# Designing a nanobody against cgi121

Our target was cgi121, a subunit of the EKC/KEOPS complex from Schizosaccharomyces pombe.

Target sequence: MILPLFPETQVHVFVYENVSNCAAIHEQLISQNPIYDYAFLDAATILYKKQVYSAIIRALEDRRDEQMKTKTIHSEVILSLSPKTEISSAFRQFSMTKKSKNIVVVKIDSKLTEEEEFERLDKLVEGNRVEFSDEELQKLIDFKVLKKNYKLDPSTLENPLASILSSIALRGYS

Starting nanobody, numbered sequentially along the chain: DVQLVESGGGLVQAGGSLRLSCAASGFTFSSYAMYWGRQAPGKGREWVSGISWRGGSTAYASSVKGRFTISRDNAKNTLYLQMNNLKPEDTALYYCAAGLFPYSPDEADYDYWGQGTQVTVSS

Every structure and binding outcome you will meet here was computed, and none was measured.

## CDR2 beside target L5 and E61

Trial 1 made the binder substitutions S52T, A59I and P105E, and predicted affinity rose relative to the starting design. In CDR2, S52 had hydrogen-bonded to target E61, whereas threonine, with its extra methyl group, rested against target L5. I59 also reached that leucine, where alanine had made no lasting contact. Binder W53 gained a hydrogen bond to target E61, while binder S57 let go of both target residues. Position 105, in CDR3, had no stable contact before or after.

Better nonpolar cover for target L5 was a plausible reason, though no single substitution could take the credit. This variant became the incumbent, the design on which the next trial was built.

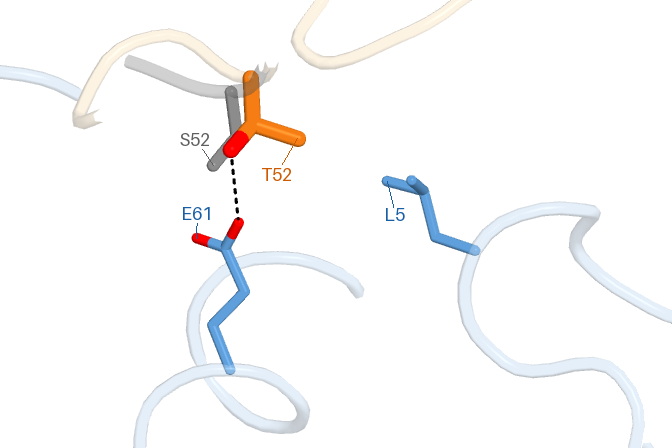
S52T beside target L5 and E61, with the old side chain in gray, the new one in orange and target residues in blue. Dashes in these pictures mark polar contacts in a single prediction; the description keeps to bonds found in a majority of the models.

## CDR1 near target S166

Trial 2 combined S31F and Y103F, which were predicted to destabilize the complex severely. Binder S31 had lain against target S166, and binder Y103 against target L5. The variant could not be placed reliably on the target, so we had no new contacts to inspect. A phenyl ring may have been too bulky where a serine had met a helix, but this pair alone could not establish that. The incumbent stayed.

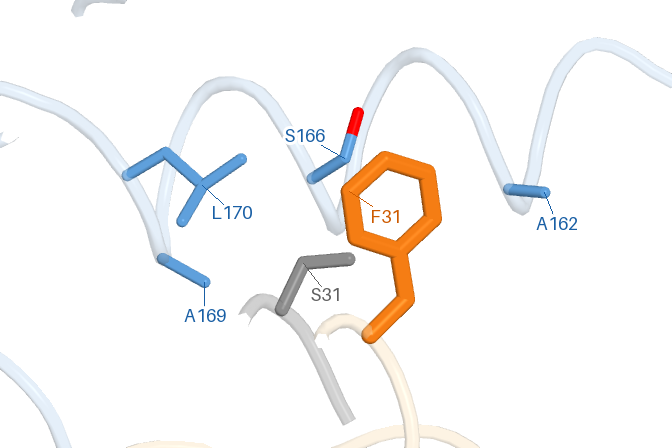
S31F with target A162, S166, A169 and L170.

## The target loop at P4 and L5

With I59L alone, in trial 3, the modelled binder was an essentially unchanged partner for the target. Isoleucine had touched target L5, and leucine reached P4 as well. Elsewhere, binder R54 gained a hydrogen bond to target Y173, and binder W53 lost its bond to target E61. The loop appeared to accept either shape of aliphatic side chain, and the incumbent kept I59.

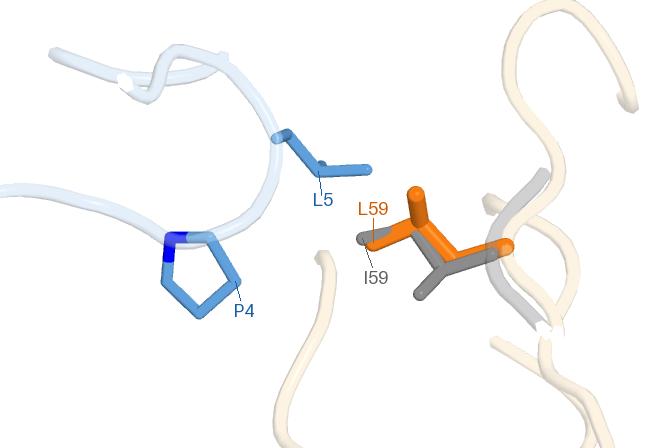
I59L next to target P4 and L5.

Trial 4 tested E105T, which seemed to hurt predicted binding. Neither glutamate nor threonine held a lasting contact, and the differences lay elsewhere. Binder T52 shifted from target L5 to E61, binder S57 regained both, and binder W53 and P102 lost contacts with target E61 and S54, respectively. That reshuffling offered no clear explanation, and the substitution was dropped.

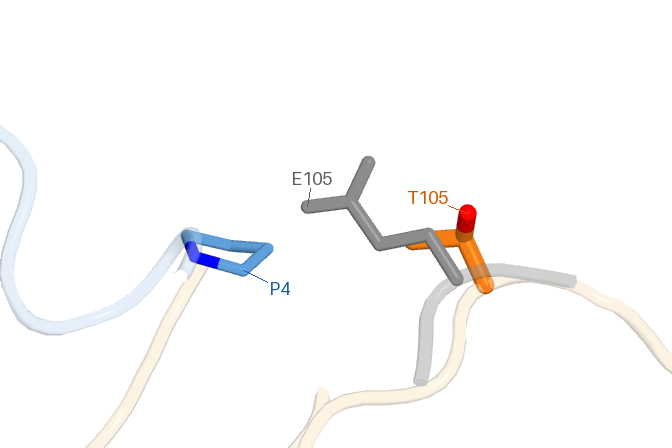
E105T shown with target P4.

## The target surface from K50 to Q67

In trial 5, adding G56R, I59L and Y103F was predicted to make binding much tighter. G56 had only grazed target R64. Arginine formed salt bridges with target D62 and D65 and hydrogen-bonded to target Q67 and the backbone of E61. Its own backbone bonded to target R64, although their positive charges came close. L59 only brushed the target loop, and F103 lay against target L5 as tyrosine had. Binder T52 moved to target E61, binder W53 lost its bond there, and binder S57 again engaged target L5 and E61.

A polar side chain reaching this charged patch was an attractive explanation, but the trial did not isolate it. All three substitutions entered the incumbent. Since Y103F was tolerated here, S31F became the likelier culprit in trial 2.

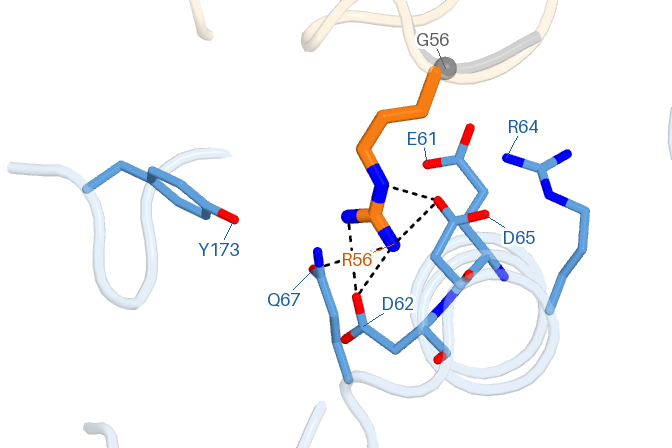
G56R among target E61, D62, R64, D65, Q67 and Y173.

For the binder carrying T52H, F101S and P102Y, in trial 6, computed association was strongly disfavored relative to the incumbent. T52 had hydrogen-bonded to target E61, F101 had covered target K50, Y53 and I57, and P102 had sat against target S54 and I57. No trustworthy bound arrangement emerged for the variant. Removing a ring from this helical face while enlarging the other two side chains probably spoiled the fit, though we could not divide the blame. None was kept.

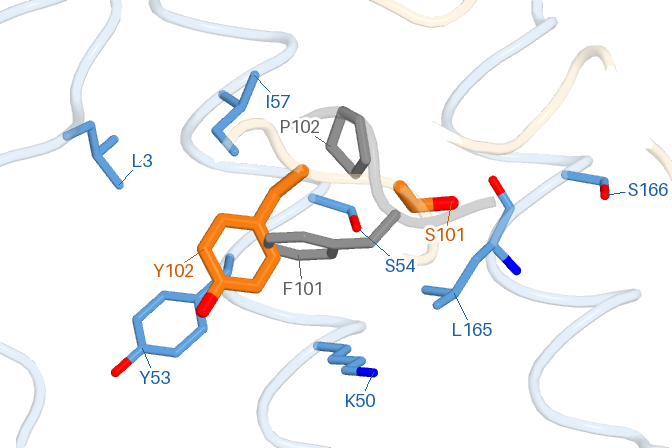
F101S and P102Y with target residues including K50, Y53, S54 and I57.

Trial 7 brought R54M, T58V and F101R, and predicted affinity fell steeply. Methionine removed a positive charge near target R58 and touched target L170 and Y173, but gave up the arginine's hydrogen bond to the backbone of target A169. Binder position 58 skimmed target L5 either way. R101 retained only target K50, a like charge, and lost Y53 and I57. In CDR1, T28 and S31 also came away from target L170.

The incumbent stood. Both variants lacking F101 had fared very poorly, which suggested, without proving, that this surface preferred the aromatic ring.

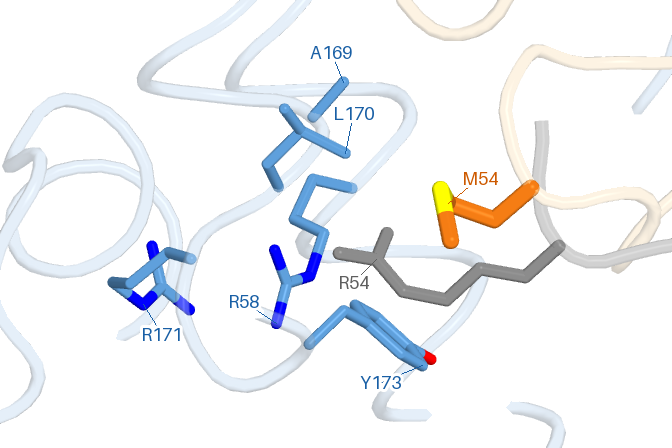
R54M with target R58, A169, L170, R171 and Y173.

Trial 8 introduced S31A, R56S and E105T, and left the modelled complex about as stable as before. A31 kept serine's contacts with target S166 and L170, and T105 settled against target P4, which glutamate had scarcely reached. S56 lost the salt bridges but hydrogen-bonded to target E61 and kept the backbone bond to target R64. Either those bridges mattered less than they appeared to, or the other substitutions compensated. The incumbent was unchanged.

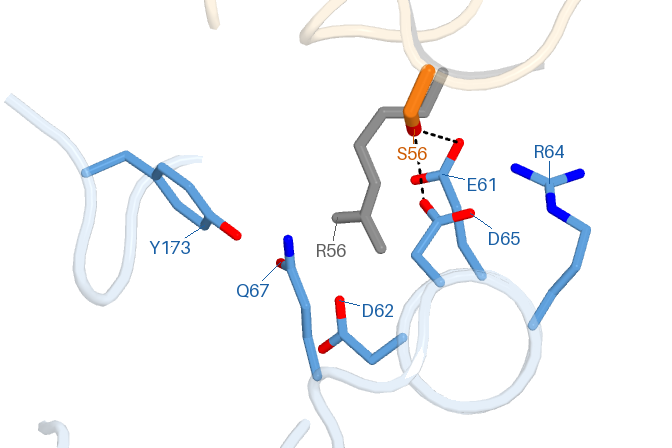
R56S among target E61, D62, R64, D65, Q67 and Y173.

## Target L170 and the acidic patch

With S30K, S31A and E105T built in for trial 9, the binder was predicted to be a slightly tighter partner. S30 had hardly reached target L170, while lysine lay against it, presumably using the hydrocarbon part of its side chain. A31 touched target L170 but no longer S166, and T105 again met target P4. Binder R54 left target A169 and Y173 for salt bridges with target E61 and D62.

This became the incumbent. Comparison with trial 8 pointed tentatively to K30, although those variants also differed at position 56. Notice that E105T, unfavorable alone in an earlier background, was carried forward here.

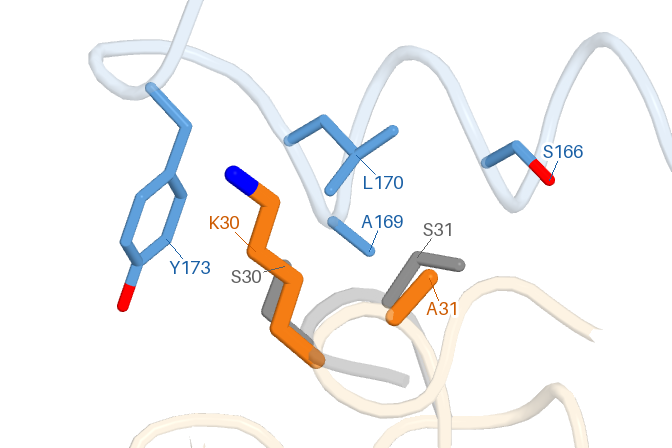
S31A and S30K with target S166, A169, L170 and Y173.

Trial 10 combined K30S, G50A and A108S, which seemed to hurt computed binding slightly. Serine at position 30 left only a glancing contact with target L170, and binder positions 50 and 108 had no persistent contact in either form. Binder R54 traded its salt bridges for target A169 and Y173, and binder F101 lost target I57. Shortening the lysine may have contributed, but so may indirect effects of the other substitutions. The variant was set aside.

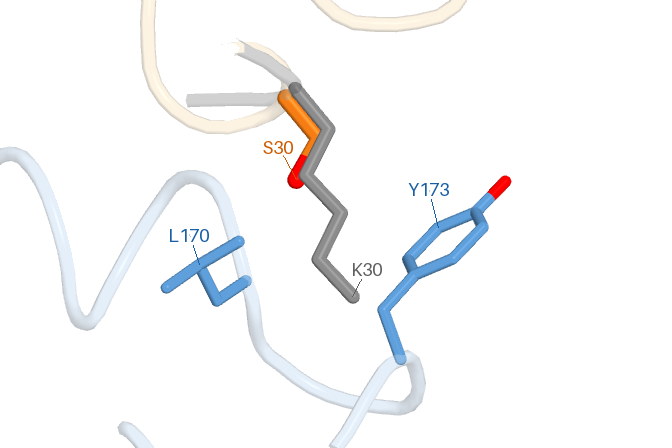
K30S beside target L170 and Y173.

In trial 11, R56N alone was predicted to make no real difference to binding. Asparagine gave up the salt bridges to target D62 and D65 and the hydrogen bond to target Q67. It kept the backbone bond to target R64 and hydrogen-bonded to target D65.

The incumbent retained R56, but this was direct evidence that the predictions did not require a positive charge there. Exposed salt bridges often yield little because the charges must shed water, and repulsion from target R64 may have offset these further.

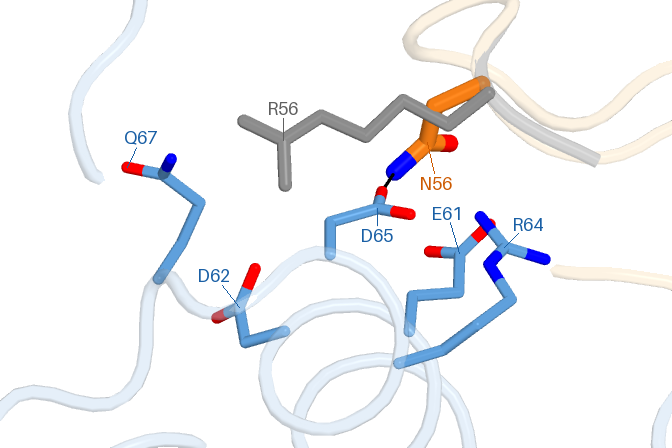
R56N among target E61, D62, R64, D65 and Q67.

For the trial 12 binder, carrying K30S, G55S and A108S, modelled association was disfavored relative to the incumbent. Position 30 again lost most of its contact with target L170, while positions 55 and 108 held no regular contact before or after. Binder R54 picked up target Y173, and binder R56 bonded to the backbone of target E61 while nearing the charge of R64. Glycine permits turns that other residues resist, so G55S may have strained CDR2, though the contacts did not show this. Nothing was carried forward.

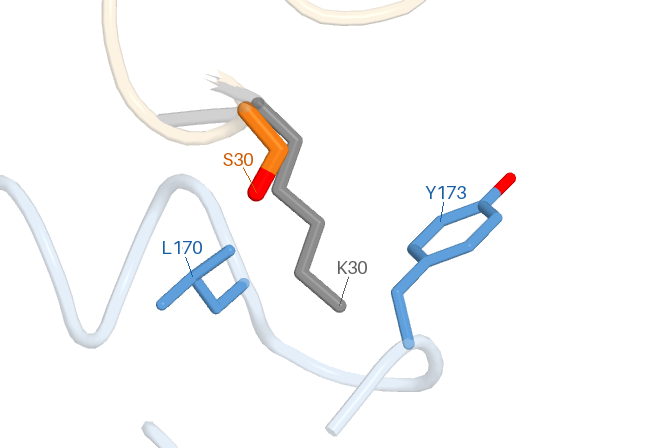
K30S drawn with target L170 and Y173.

With K30S, G99A and A108S, in trial 13, predicted affinity dipped slightly. Contact between position 30 and target L170 faded, and positions 99 and 108 stayed without a stable partner. Binder R54 again exchanged its salt bridges for target A169 and Y173, and binder P102 lost target S54. The incumbent held. Every K30S variant had lost ground, consistent with a useful lysine, but each also carried A108S, so we could not separate the two.

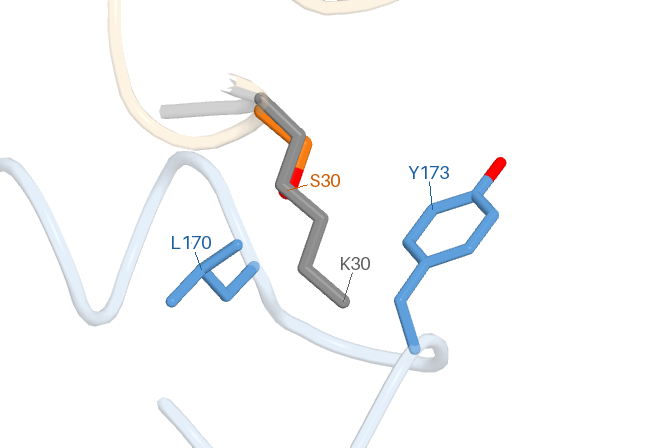
K30S and the target residues L170 and Y173.

Trial 14 made K30I, R54W and L59V, which together were computed to destabilize the complex. I30 touched target Y173 as well as L170, but binder T28 and A31 lost that leucine. W54 lay against target R58 and A169 and bonded to the latter's backbone, at the cost of the salt bridges to target E61 and D62. V59 brushed target L5 but no longer P4, and binder T52 lost its hydrogen bond to target E61. The new nonpolar contacts apparently did not repay these losses, and the incumbent remained.

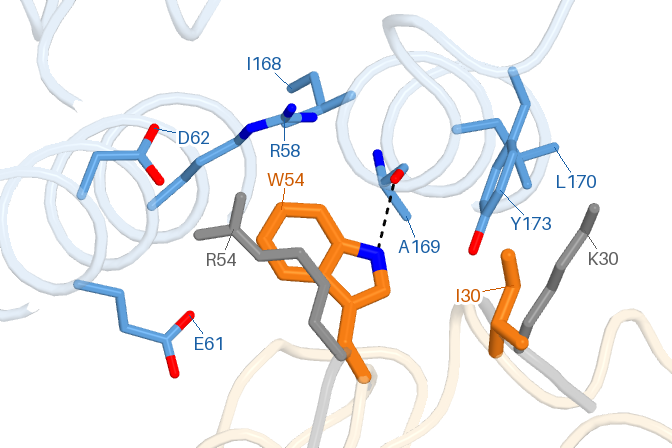
R54W and K30I with target residues including R58, E61, D62, A169, L170 and Y173.

## The whole interface

The best design overall came from trial 9. It carried S30K, S31A, S52T, G56R, A59L, Y103F and P105T relative to the start, and was predicted to bind far better, with a confidently modelled interface.

Final sequence: DVQLVESGGGLVQAGGSLRLSCAASGFTFKAYAMYWGRQAPGKGREWVSGITWRGRSTLYASSVKGRFTISRDNAKNTLYLQMNNLKPEDTALYYCAAGLFPFSTDEADYDYWGQGTQVTVSS

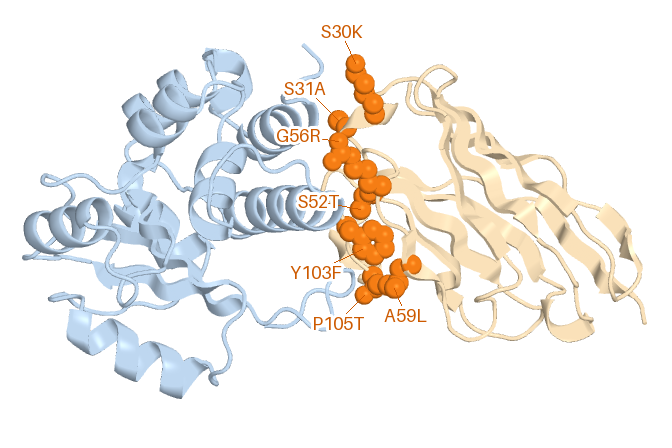
The final complex, with the target in pale blue, the binder in pale orange and side chains that differ from the start as orange spheres.

So what did cgi121 want from a binder? On its helices, the predictions favored nonpolar cover: binder F101 and P102 over target Y53, S54 and I57, binder L100 on target A162 and L165, and binder W53 on target R58 and A169. Binder D109 paired its charge with target K50. W53, L100 and D109 were never varied, so their case rested on contacts alone.

Around target E61 to D65, the predictions favored polar CDR2 residues, with T52 and S57 supplying hydrogen bonds and R54 salt bridges. Binder position 56 accepted arginine or asparagine, and probably serine, all with a backbone bond to target R64. The target's P4 and L5 loop accepted leucine or isoleucine at binder position 59 and an aromatic ring at 103. Near target L170, the favored arrangement was binder T28, a small residue at 31 and, tentatively, lysine at 30.

The changes to avoid, all inferred from combined substitutions, were bulky rings at binder positions 31, 52 and 102, a hydrophobic replacement for R54, and a small polar or charged residue in place of F101.